User: I have a target, an archaeal glucose-6-phosphate isomerase (possibly one domain of it), and an antibody Fv as the starting binder, with heavy chain HC and light chain LC.
Target sequence: MILNMANSAKIINDSEMKNEKMTSCGKLKVHFADDFREVVVNRIDTGCSTKSHYHNKETQIYLIVEGEGLMKIKNKRTGKVESKNVCSLSTILIPPNHVHQLINIGSSVLVHYEICTPPWREDDELFEEF
Starting binder, HC then LC: VH: QVQLQESGPGLVAPSQSLSITCTVSGFSLTRYNVNWVRQPPGKGLEWLGMIFGDGDTFYNSALKSRLSISKDNSKSQVFLKMNSLHTDDTARYYCARSDRRVMDYWGQGTTLTVSS VL: DIVLTQSPASLSASVGETVTITCRASGNVYDLVAWYQQKQGKSPQLLVYYATQLEDGVPSRFSGSGSGTQYSLKINSLQPEDFGSYYCQHSDGKRYTFGGGTKLEIK

Here is the predicted structure of the unmutated complex.
């Protein structure tokens, strides 16, 4: 079966999005989703971090817009752990089966895009400590 | 404005099959999951199953052999089918939208009575 | 599979009192707990999600708390419209599970 792709252009300004959902560490808005990808803007409050988790199928790309973070990533197959400070214009590729956590280490909100391919699914977010 | 509305037969004899329709508006069935939940008279909530935006389904393991969930995205409808009805299947049946593991909108429910 | 055990099963209280309802999970649910209110003859409505977050339009006298396997819903200064049944819920993304419910009755 052929998956549906978006067939028309879209321009989305975050300030115009009404559907804001609170998360355990801040809030998110879903800008766009189709059969192939989902685009989310996350805001992580000062002093907060995401829960460590991985995906079996989903690849994520984080694009840091503003703020300062510490990104931790563990490859589950090799056990290799990497940590790196991230800031505006940082790009983070998170393949499947990589435990990851983004920590706000700055004094202001940490804002980043999250691009999911395929789109995020309820059954593809698995919590695990490093 | 998000809405869900269930419609069904009301009264059905034992051993027959049930078909209930959930008609949705204000959101796309390709982007949100829809759940079926039932509540026997005077009792608690029992989850029956869920259909994903892409059509994958998951079911309550105790009822899986009797349940089928399907949908028609173009008609904005989700369907619950249950076979081999018992009087114990008498309940109010709800459909509910879920996203990110939370059911944020529920239909009003429709009552099914299984009686000879 | 996660099992949710609510307590108490029923509770009598007066308007103006503060009550707490608990939900115990059989394993770590990572704060993925929601609370629903069901008034007599009505459908359930979401009150709290992710253990602590109030759904829009829910009065601030409601609050959720907890972590790991222990979660609570607190209702400060009960109002007449708060009487009804309350359910906790968890999902692992494939299956949803509800607690057995707590019926809150006027004393």
């Amino acid at each position: 079966m052929i998956l549906n792709m978006a067939n028309s252009a879209k321009i989305i300004n975050d300030s115009e999005m009404k559907n804001e959902k609170m998360t355990s560490c801040g809030k998110l808005k879903v800008h766009f989703a189709d059969d192939f990808r989902e685009v989310v803007v996350n805001r992580i409050d000062t002093g907060c971090s995401t829960k460590s988790h991985y995906h079996n199928k989903e690849t994520q790309i984080y694009l840091i817009v503003e703020g300062e973070g510490l990104m931790k990533i563990k490859n589950k197959r090799t056990g290799k752990v990497e940590s790196k400070n991230v800031c505006s214009l940082s790009t983070i590729l998170i393949p499947p089966n990589h435990v990851h956590q983004l920590i706000n280490i700055g004094s202001s909100v940490l804002v980043h895009y999250e691009i999911c391919t395929p789109p995020w699914r309820e059954d593809d977010e698995l919590f695990e400590e490093f | 404005q998000v809405q869900l509305q269930e419609s069904g037969p009301g009264l059905v004899a034992p051993s027959q099959s049930l078909s209930i329709t959930c008609t949705v508006s204000g959101f796309s069935l390709t982007r949100y999951n829809v759940n079926w939940v039932r509540q026997p008279p005077g009792k608690g909530l029992e989850w029956l199953g869920m259909i994903f935006g892409d059509g994958d389904t998951f079911y309550n393991s105790a009822l899986k052999s009797r349940l089928s969930i399907s949908k028609d995205n173009s008609k904005s409808q989700v369907f619950l089918k249950m076979n081999s009805l018992h009087t114990d299947d008498t309940a109010r049946y709800y459909c509910a939208r879920s996203d990110r593991r939370v059911m944020d909108y529920w239909g009003q429910g429709t009552t099914l009575t299984v009686s000879s | 599979d996660i099992v949710l055990t609510q307590s108490p099963a029923s509770l009598s209280a007066s308007v103006g009192e503060t009550v707490t309802i608990t939900c115990r999970a059989s394993g770590n649910v990572y704060d993925l707990v929601a609370w629903y209110q069901q008034k007599q003859g009505k459908s359930p409505q979401l009150l709290v999600y992710y253990a602590t977050q109030l759904e829009d339009g829910v009065p601030s006298r409601f609050s959720g708390s907890g972590s790991g396997t222990q979660y609570s819903l607190k209702i400060n200064s009960l109002q007449p419209e708060d009487f009804g049944s309350y359910y906790c819920q968890h999902s692992d993304g494939k299956r949803y599970t509800f607690g057995g419910g707590t019926k809150l009755e006027i004393k």
Where does the binder sit, and how do we know?

Model: Structures and binding changes here all come from a structure prediction model, not from the lab. Residues are numbered sequentially along each chain, and binder residues always carry HC or LC.

The modelled site joins several of the target's strands, including L28 and E38, to loops around K21 to S24 and a stretch from W120 to F127. It is rich in charge. In CDR-H2, HC D54 and HC D56 form salt bridges with target R121. In CDR-H3, HC R100 pairs with target E38 and packs against target L28 and W120, while HC R101 hydrogen-bonds to target E122. HC N33 and LC Y96 also hydrogen-bond to target E122. On the light-chain side, LC D31 pairs with target K51, LC Y30 and LC L32 pack against target F127, and LC Y49 and LC Y50 lie over target M22.

User: Start with CDR-H2. What does the substitution HC D54N do?

Model: It comes out far behind in the prediction, so the starting design remains the incumbent. HC D54 forms a salt bridge with target R121; HC N54 keeps only a hydrogen bond to it. The likely reason is charge: asparagine is close to aspartate in size but neutral, so it answers the arginine less fully. HC D99 gains a salt bridge with target K21, which doesn't make up for the change, and LC Y49 loses its hydrogen bond to the backbone of target M22.

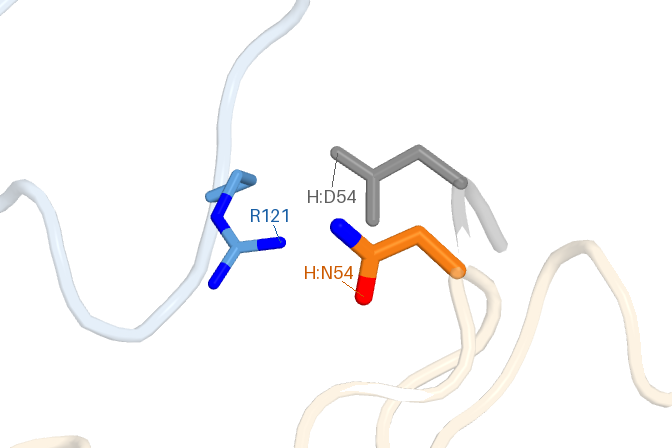
Close-up of HC D54N beside target R121, with the old side chain in gray, the new one in orange and the target in blue. Throughout, dashed lines are the polar contacts of just the one model drawn; the text counts only contacts that most of the models share.

User: Next is CDR-L3, where LC G93 lies near the target's E122 and D123. What about LC G93Q?

Model: Predicted binding is far weaker, and LC G93 stays. The glycine makes only slight contact with target E122 and D123. With glutamine there, the model no longer places the residue confidently against the target. Glycine has no side chain, so a plausible reading is that this spot has little room for a long one.

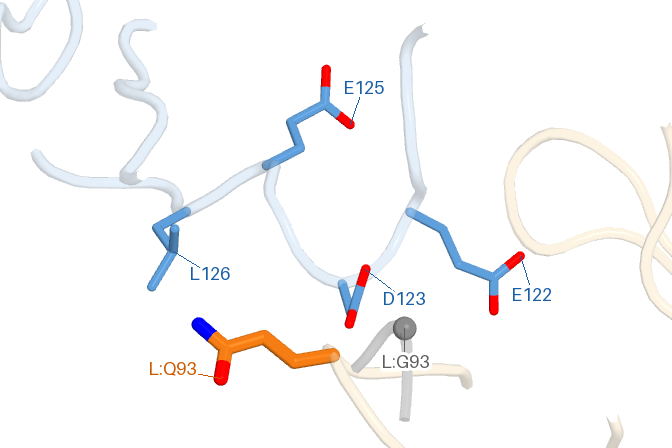
Close-up of LC G93Q with target residues E122, D123, E125 and L126.

User: Now a step with two substitutions: HC F58E in CDR-H2 and LC Y50W in CDR-L2. How does the pair do?

Model: The pair falls far behind the incumbent, and neither substitution is kept. HC F58 only grazes target R121 and D123, whereas LC Y50 packs against target M22 and T23. After the change, neither new residue has a position the model trusts. Since the two arrive together, the prediction can't say whether the glutamate, the tryptophan or both are to blame.

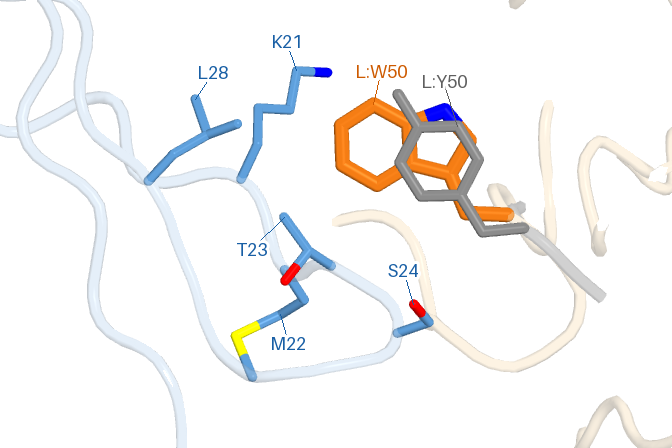
Close-up of LC Y50W with target residues K21, M22, T23, S24 and L28.

User: In CDR-H3, what follows from HC V102A?

Model: This one is behind in the prediction, though not among the heaviest losses, and HC V102 is retained. The valine has just a marginal contact with target E122, and the smaller alanine has no lasting one. The larger shift is next door: HC R100 loses its salt bridge with target E38, while HC D99 gains one with target K21. Losing the HC R100 pairing may be what costs the design, although the contacts can't prove it.

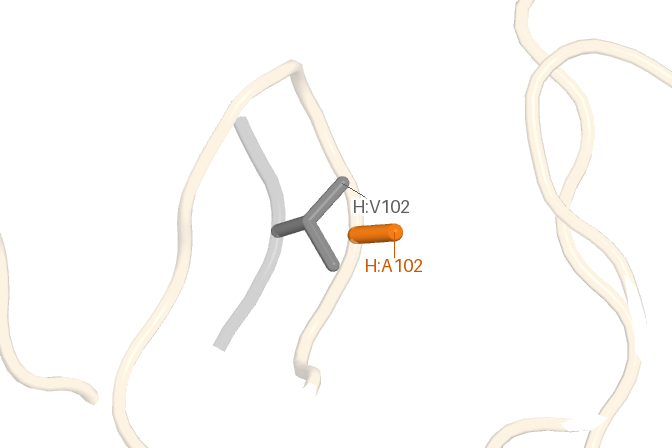
Close-up of HC V102A, where no target residue is close enough to be drawn.

User: Back to CDR-L2, with LC Y50 on its own this time. What does LC Y50V do?

Model: It comes out ahead, so LC V50 is carried forward in a new incumbent. That is surprising from the contacts alone. LC Y50 packs against target M22 and T23, while LC V50 has only light contact with target T23 and S24. Elsewhere, the backbone of HC D99 gains a hydrogen bond to target E122. A smaller side chain may simply suit this spot better, but the contacts don't settle it.

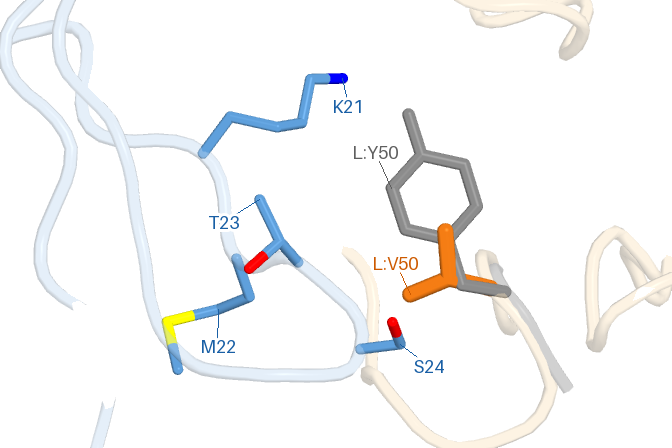
Close-up of LC Y50V with target residues K21, M22, T23 and S24.

User: On top of LC V50, consider LC Q53K in CDR-L2 together with LC D92Y in CDR-L3. What is the result?

Model: Predicted binding is stronger, and both substitutions join the incumbent. LC K53 packs against target M22 much as LC Q53 does. LC D92 has only a glancing contact with target E122 and D123, whereas LC Y92 packs against target F127 and hydrogen-bonds to its backbone. Aromatic against aromatic is a sensible match, but the credit belongs to the pair until one is tested alone.

The heavy chain shifts too. HC R31 now packs against target A33, HC D56 against target R121 and HC F58 against target D123, while hydrogen bonds to target E122 from HC S98 and from the backbones of HC D99 and HC R100 disappear.

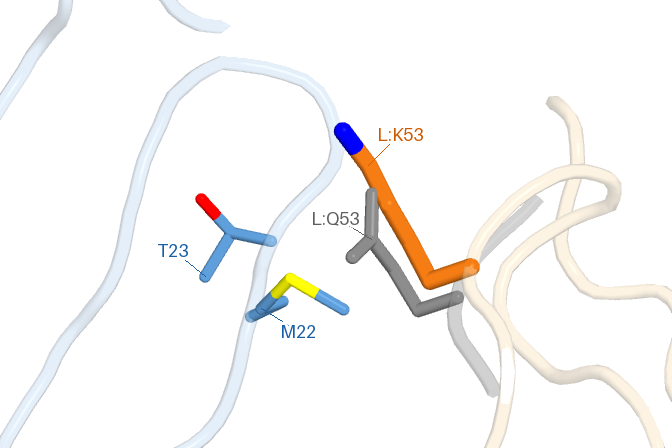
Close-up of LC Q53K with target residues M22 and T23.

User: What if the new tyrosine is replaced, as in LC Y92P?

Model: The proline version comes out behind, so LC Y92 stays. LC P92 gives up both the packing on target F127 and the hydrogen bond to its backbone, keeping only slight contact with target E122. Proline has no aromatic ring to offer the phenylalanine, which probably matters. Some heavy-chain packing goes as well: HC F52 on target E122, HC D56 on target R121 and HC F58 on target D123. The backbone of HC R100 regains a hydrogen bond to target E122.

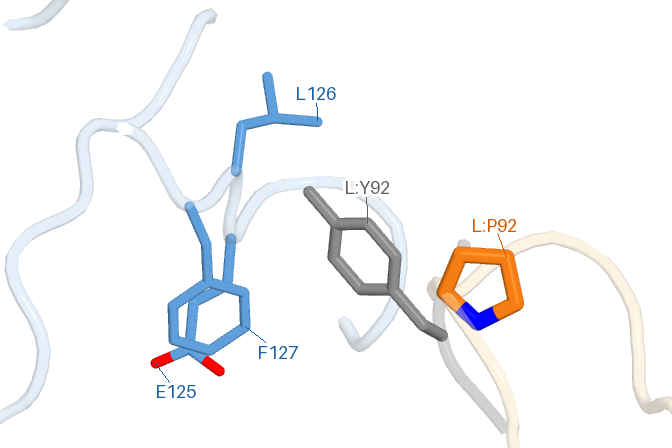
Close-up of LC Y92P with target residues E125, L126 and F127.

User: Now HC R100L in CDR-H3, paired with LC K53D in CDR-L2. How do they fare?

Model: Together they are far behind the incumbent, and both are dropped. HC R100 packs against target L28 and W120 and forms a salt bridge with target E38; LC K53 packs against target M22. The model loses confidence in where both replacements sit. Leucine can't supply the charge that target E38 pairs with, but LC K53D changes at the same time, so the loss can't be assigned to either.

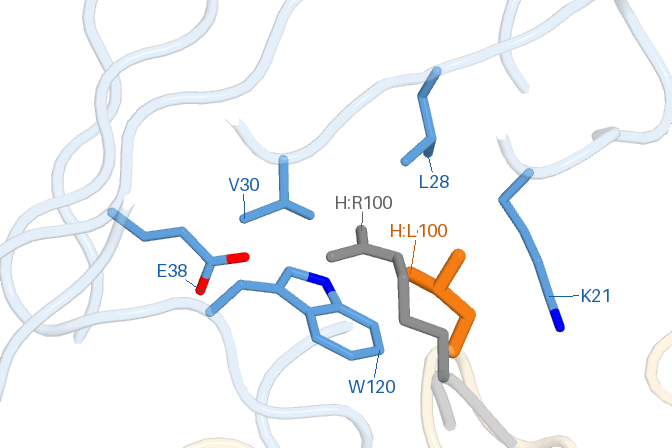
Close-up of HC R100L with target residues K21, L28, V30, E38 and W120.

User: Then take the arginine alone. What about HC R100F?

Model: Predicted binding drops by a large margin, and HC R100 stays. No other substitution is involved, so the loss belongs to this position. Phenylalanine could in principle pack near target L28 and W120, yet the model finds no dependable placement for it. It is neutral, and the missing positive charge opposite target E38 is the likely problem.

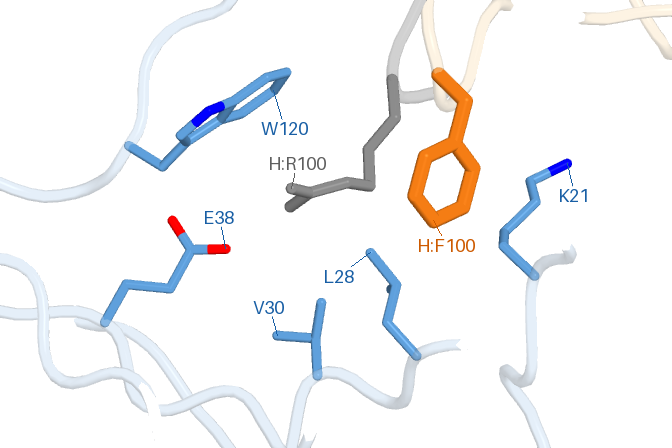
Close-up of HC R100F laid onto the earlier design's pose, with target residues K21, L28, V30, E38 and W120.

User: In CDR-L3, what does LC Y96R do next to target E122?

Model: It comes out level with the incumbent, so LC Y96 is kept. The tyrosine hydrogen-bonds to target E122 and packs on it; the arginine forms a salt bridge with it instead. Opposite charges make that a reasonable exchange, but not a gain here. HC F58 also loses its packing on target D123, which may offset some of the benefit.

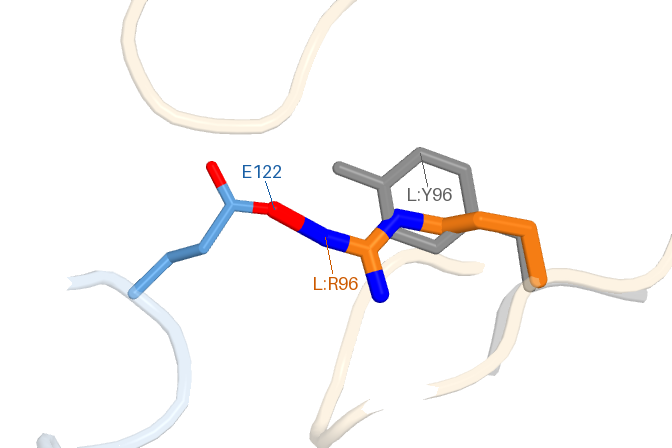
Close-up of LC Y96R with target residue E122.

User: HC N33 in CDR-H1 also faces target E122. What about HC N33I?

Model: This substitution lands far behind, and HC N33 remains. The asparagine hydrogen-bonds to target E122, while the isoleucine merely packs against it. A greasy side chain can't return a hydrogen bond to a charged glutamate, which is the probable reason for the loss.

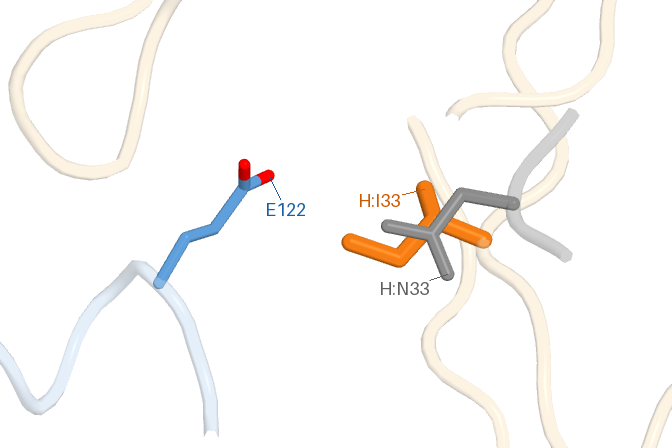
Close-up of HC N33I with target residue E122.

User: Would a polar replacement for the CDR-H3 arginine behave differently? Take HC R100Q.

Model: No, it is again far behind in the prediction, and the incumbent is unchanged. Glutamine is polar but neutral, so it can't form the salt bridge HC R100 makes with target E38. Its position is also uncertain in the model, leaving no reliable replacement for the packing on target L28 and W120.

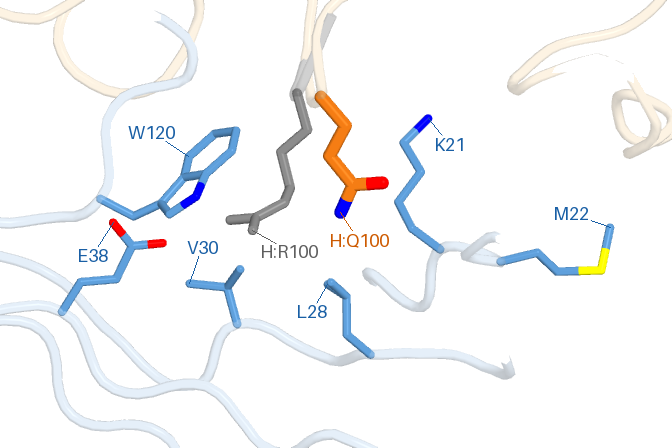
Close-up of HC R100Q laid onto the earlier design's pose, with target residues K21, M22, L28, V30, E38 and W120.

User: Next, two substitutions at once: HC D104E in CDR-H3 and LC D31S in CDR-L1. What happens?

Model: The pair comes out behind, and both aspartates are kept. HC D104 is only just in reach of target K21, and HC E104 forms a salt bridge with it. LC D31, by contrast, has a salt bridge with target K51 that the neutral LC S31 can't make. HC R31 also loses its contacts with target A33, and HC D99 its packing on target K21. Losing the pairing with target K51 may weigh most, but the step doesn't separate the two changes.

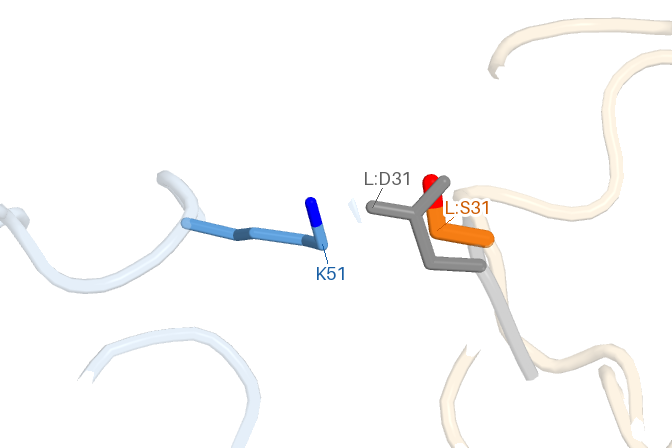
Close-up of LC D31S with target residue K51.

User: And LC L32Y in CDR-L1, near target F127?

Model: Predicted binding is weaker, and LC L32 stays. Judged by contacts, it should help: LC L32 now has only a faint contact with target F127, while LC Y32 packs against it, and LC V50 gains packing on target S24. The contacts don't explain the loss.

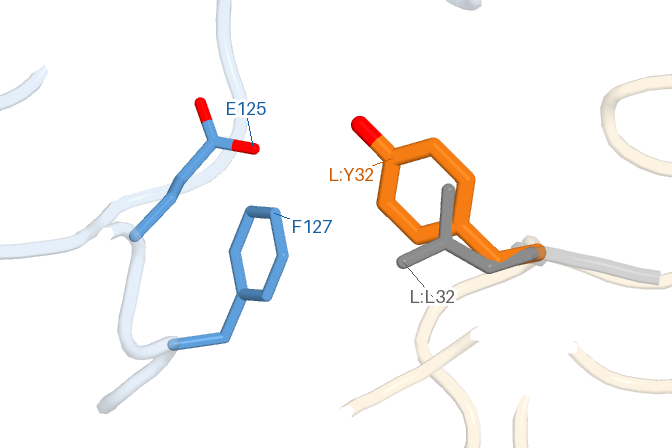
Close-up of LC L32Y with target residues E125 and F127.

User: What about a shorter polar side chain at the CDR-H3 arginine, HC R100N?

Model: It is far behind too, and HC R100 holds its place. As with glutamine, the model has no trustworthy position for the new residue. Asparagine is neutral and shorter than arginine, so the salt bridge with target E38 has no substitute.

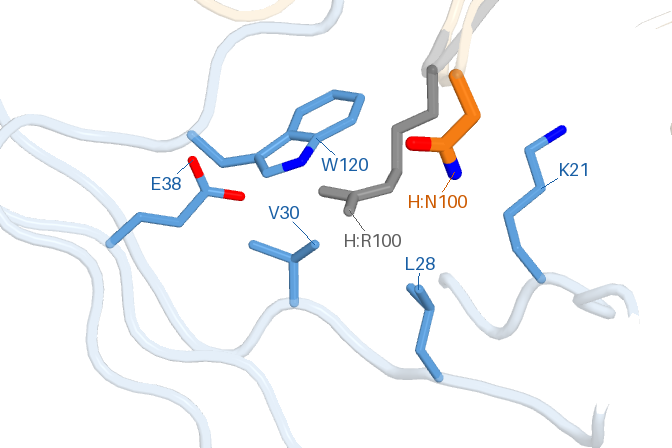
Close-up of HC R100N laid onto the earlier design's pose, with target residues K21, L28, V30, E38 and W120.

User: Return to CDR-L3 with the other long basic residue, LC Y96K. How does it compare?

Model: It comes out ahead, and LC K96 enters the incumbent. The hydrogen bond and packing of LC Y96 on target E122 give way to a salt bridge. HC M50 gains packing on target E122, while HC F52 and LC K94 lose theirs on target D123. Opposite charge fits the site, but LC Y96R makes the same salt bridge without a gain, so charge alone doesn't explain why lysine does better.

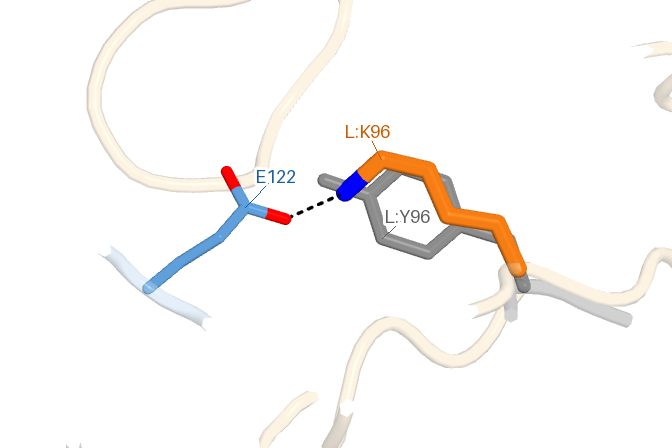
Close-up of LC Y96K with target residue E122.

User: Which design is the overall best?

Model: It is this last incumbent, which carries LC Y50V, LC Q53K, LC D92Y and LC Y96K, with HC unchanged. Its predicted binding is far stronger than the starting design's, and the model is confident of the interface. Whether it really binds is unknown.
Final binder, HC then LC: VH: QVQLQESGPGLVAPSQSLSITCTVSGFSLTRYNVNWVRQPPGKGLEWLGMIFGDGDTFYNSALKSRLSISKDNSKSQVFLKMNSLHTDDTARYYCARSDRRVMDYWGQGTTLTVSS VL: DIVLTQSPASLSASVGETVTITCRASGNVYDLVAWYQQKQGKSPQLLVYVATKLEDGVPSRFSGSGSGTQYSLKINSLQPEDFGSYYCQHSYGKRKTFGGGTKLEIK

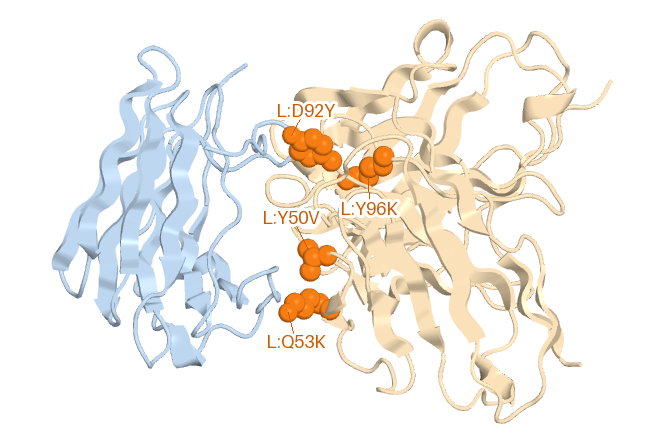
The whole final complex, with the target in pale blue, the binder in pale orange and the side chains that differ from the start as orange spheres.

User: So what does this target want from a binder?

Model: The predictions favor matched charge first. Position HC 100 wants arginine, opposite target E38 and beside target L28 and W120: phenylalanine, glutamine and asparagine each fail badly alone, and leucine fails in a pair. HC 54 wants a full negative charge for target R121, since even asparagine loses heavily. LC D31 probably matters for target K51, though its only test is shared with HC D104E.

Around target E122, the predictions favor polar or positive groups. HC N33 should keep its hydrogen bond, and isoleucine is a poor trade. At LC 96, lysine is best, with tyrosine and arginine level behind it.

Near target F127, LC 92 favors tyrosine over proline, while LC L32 is better left alone despite the extra packing tyrosine offers. At LC 50, valine beats tyrosine; tryptophan fails only alongside HC F58E, so its own effect is open. LC K53 is acceptable against target M22, but its separate contribution is unknown.

Avoid a long side chain at LC G93 and trimming HC V102. HC R101, HC D56 and LC Y49 also make contacts worth preserving, though no substitution tests them. More contact isn't always better here: the safest course is to keep the charge pairs and change their surroundings sparingly.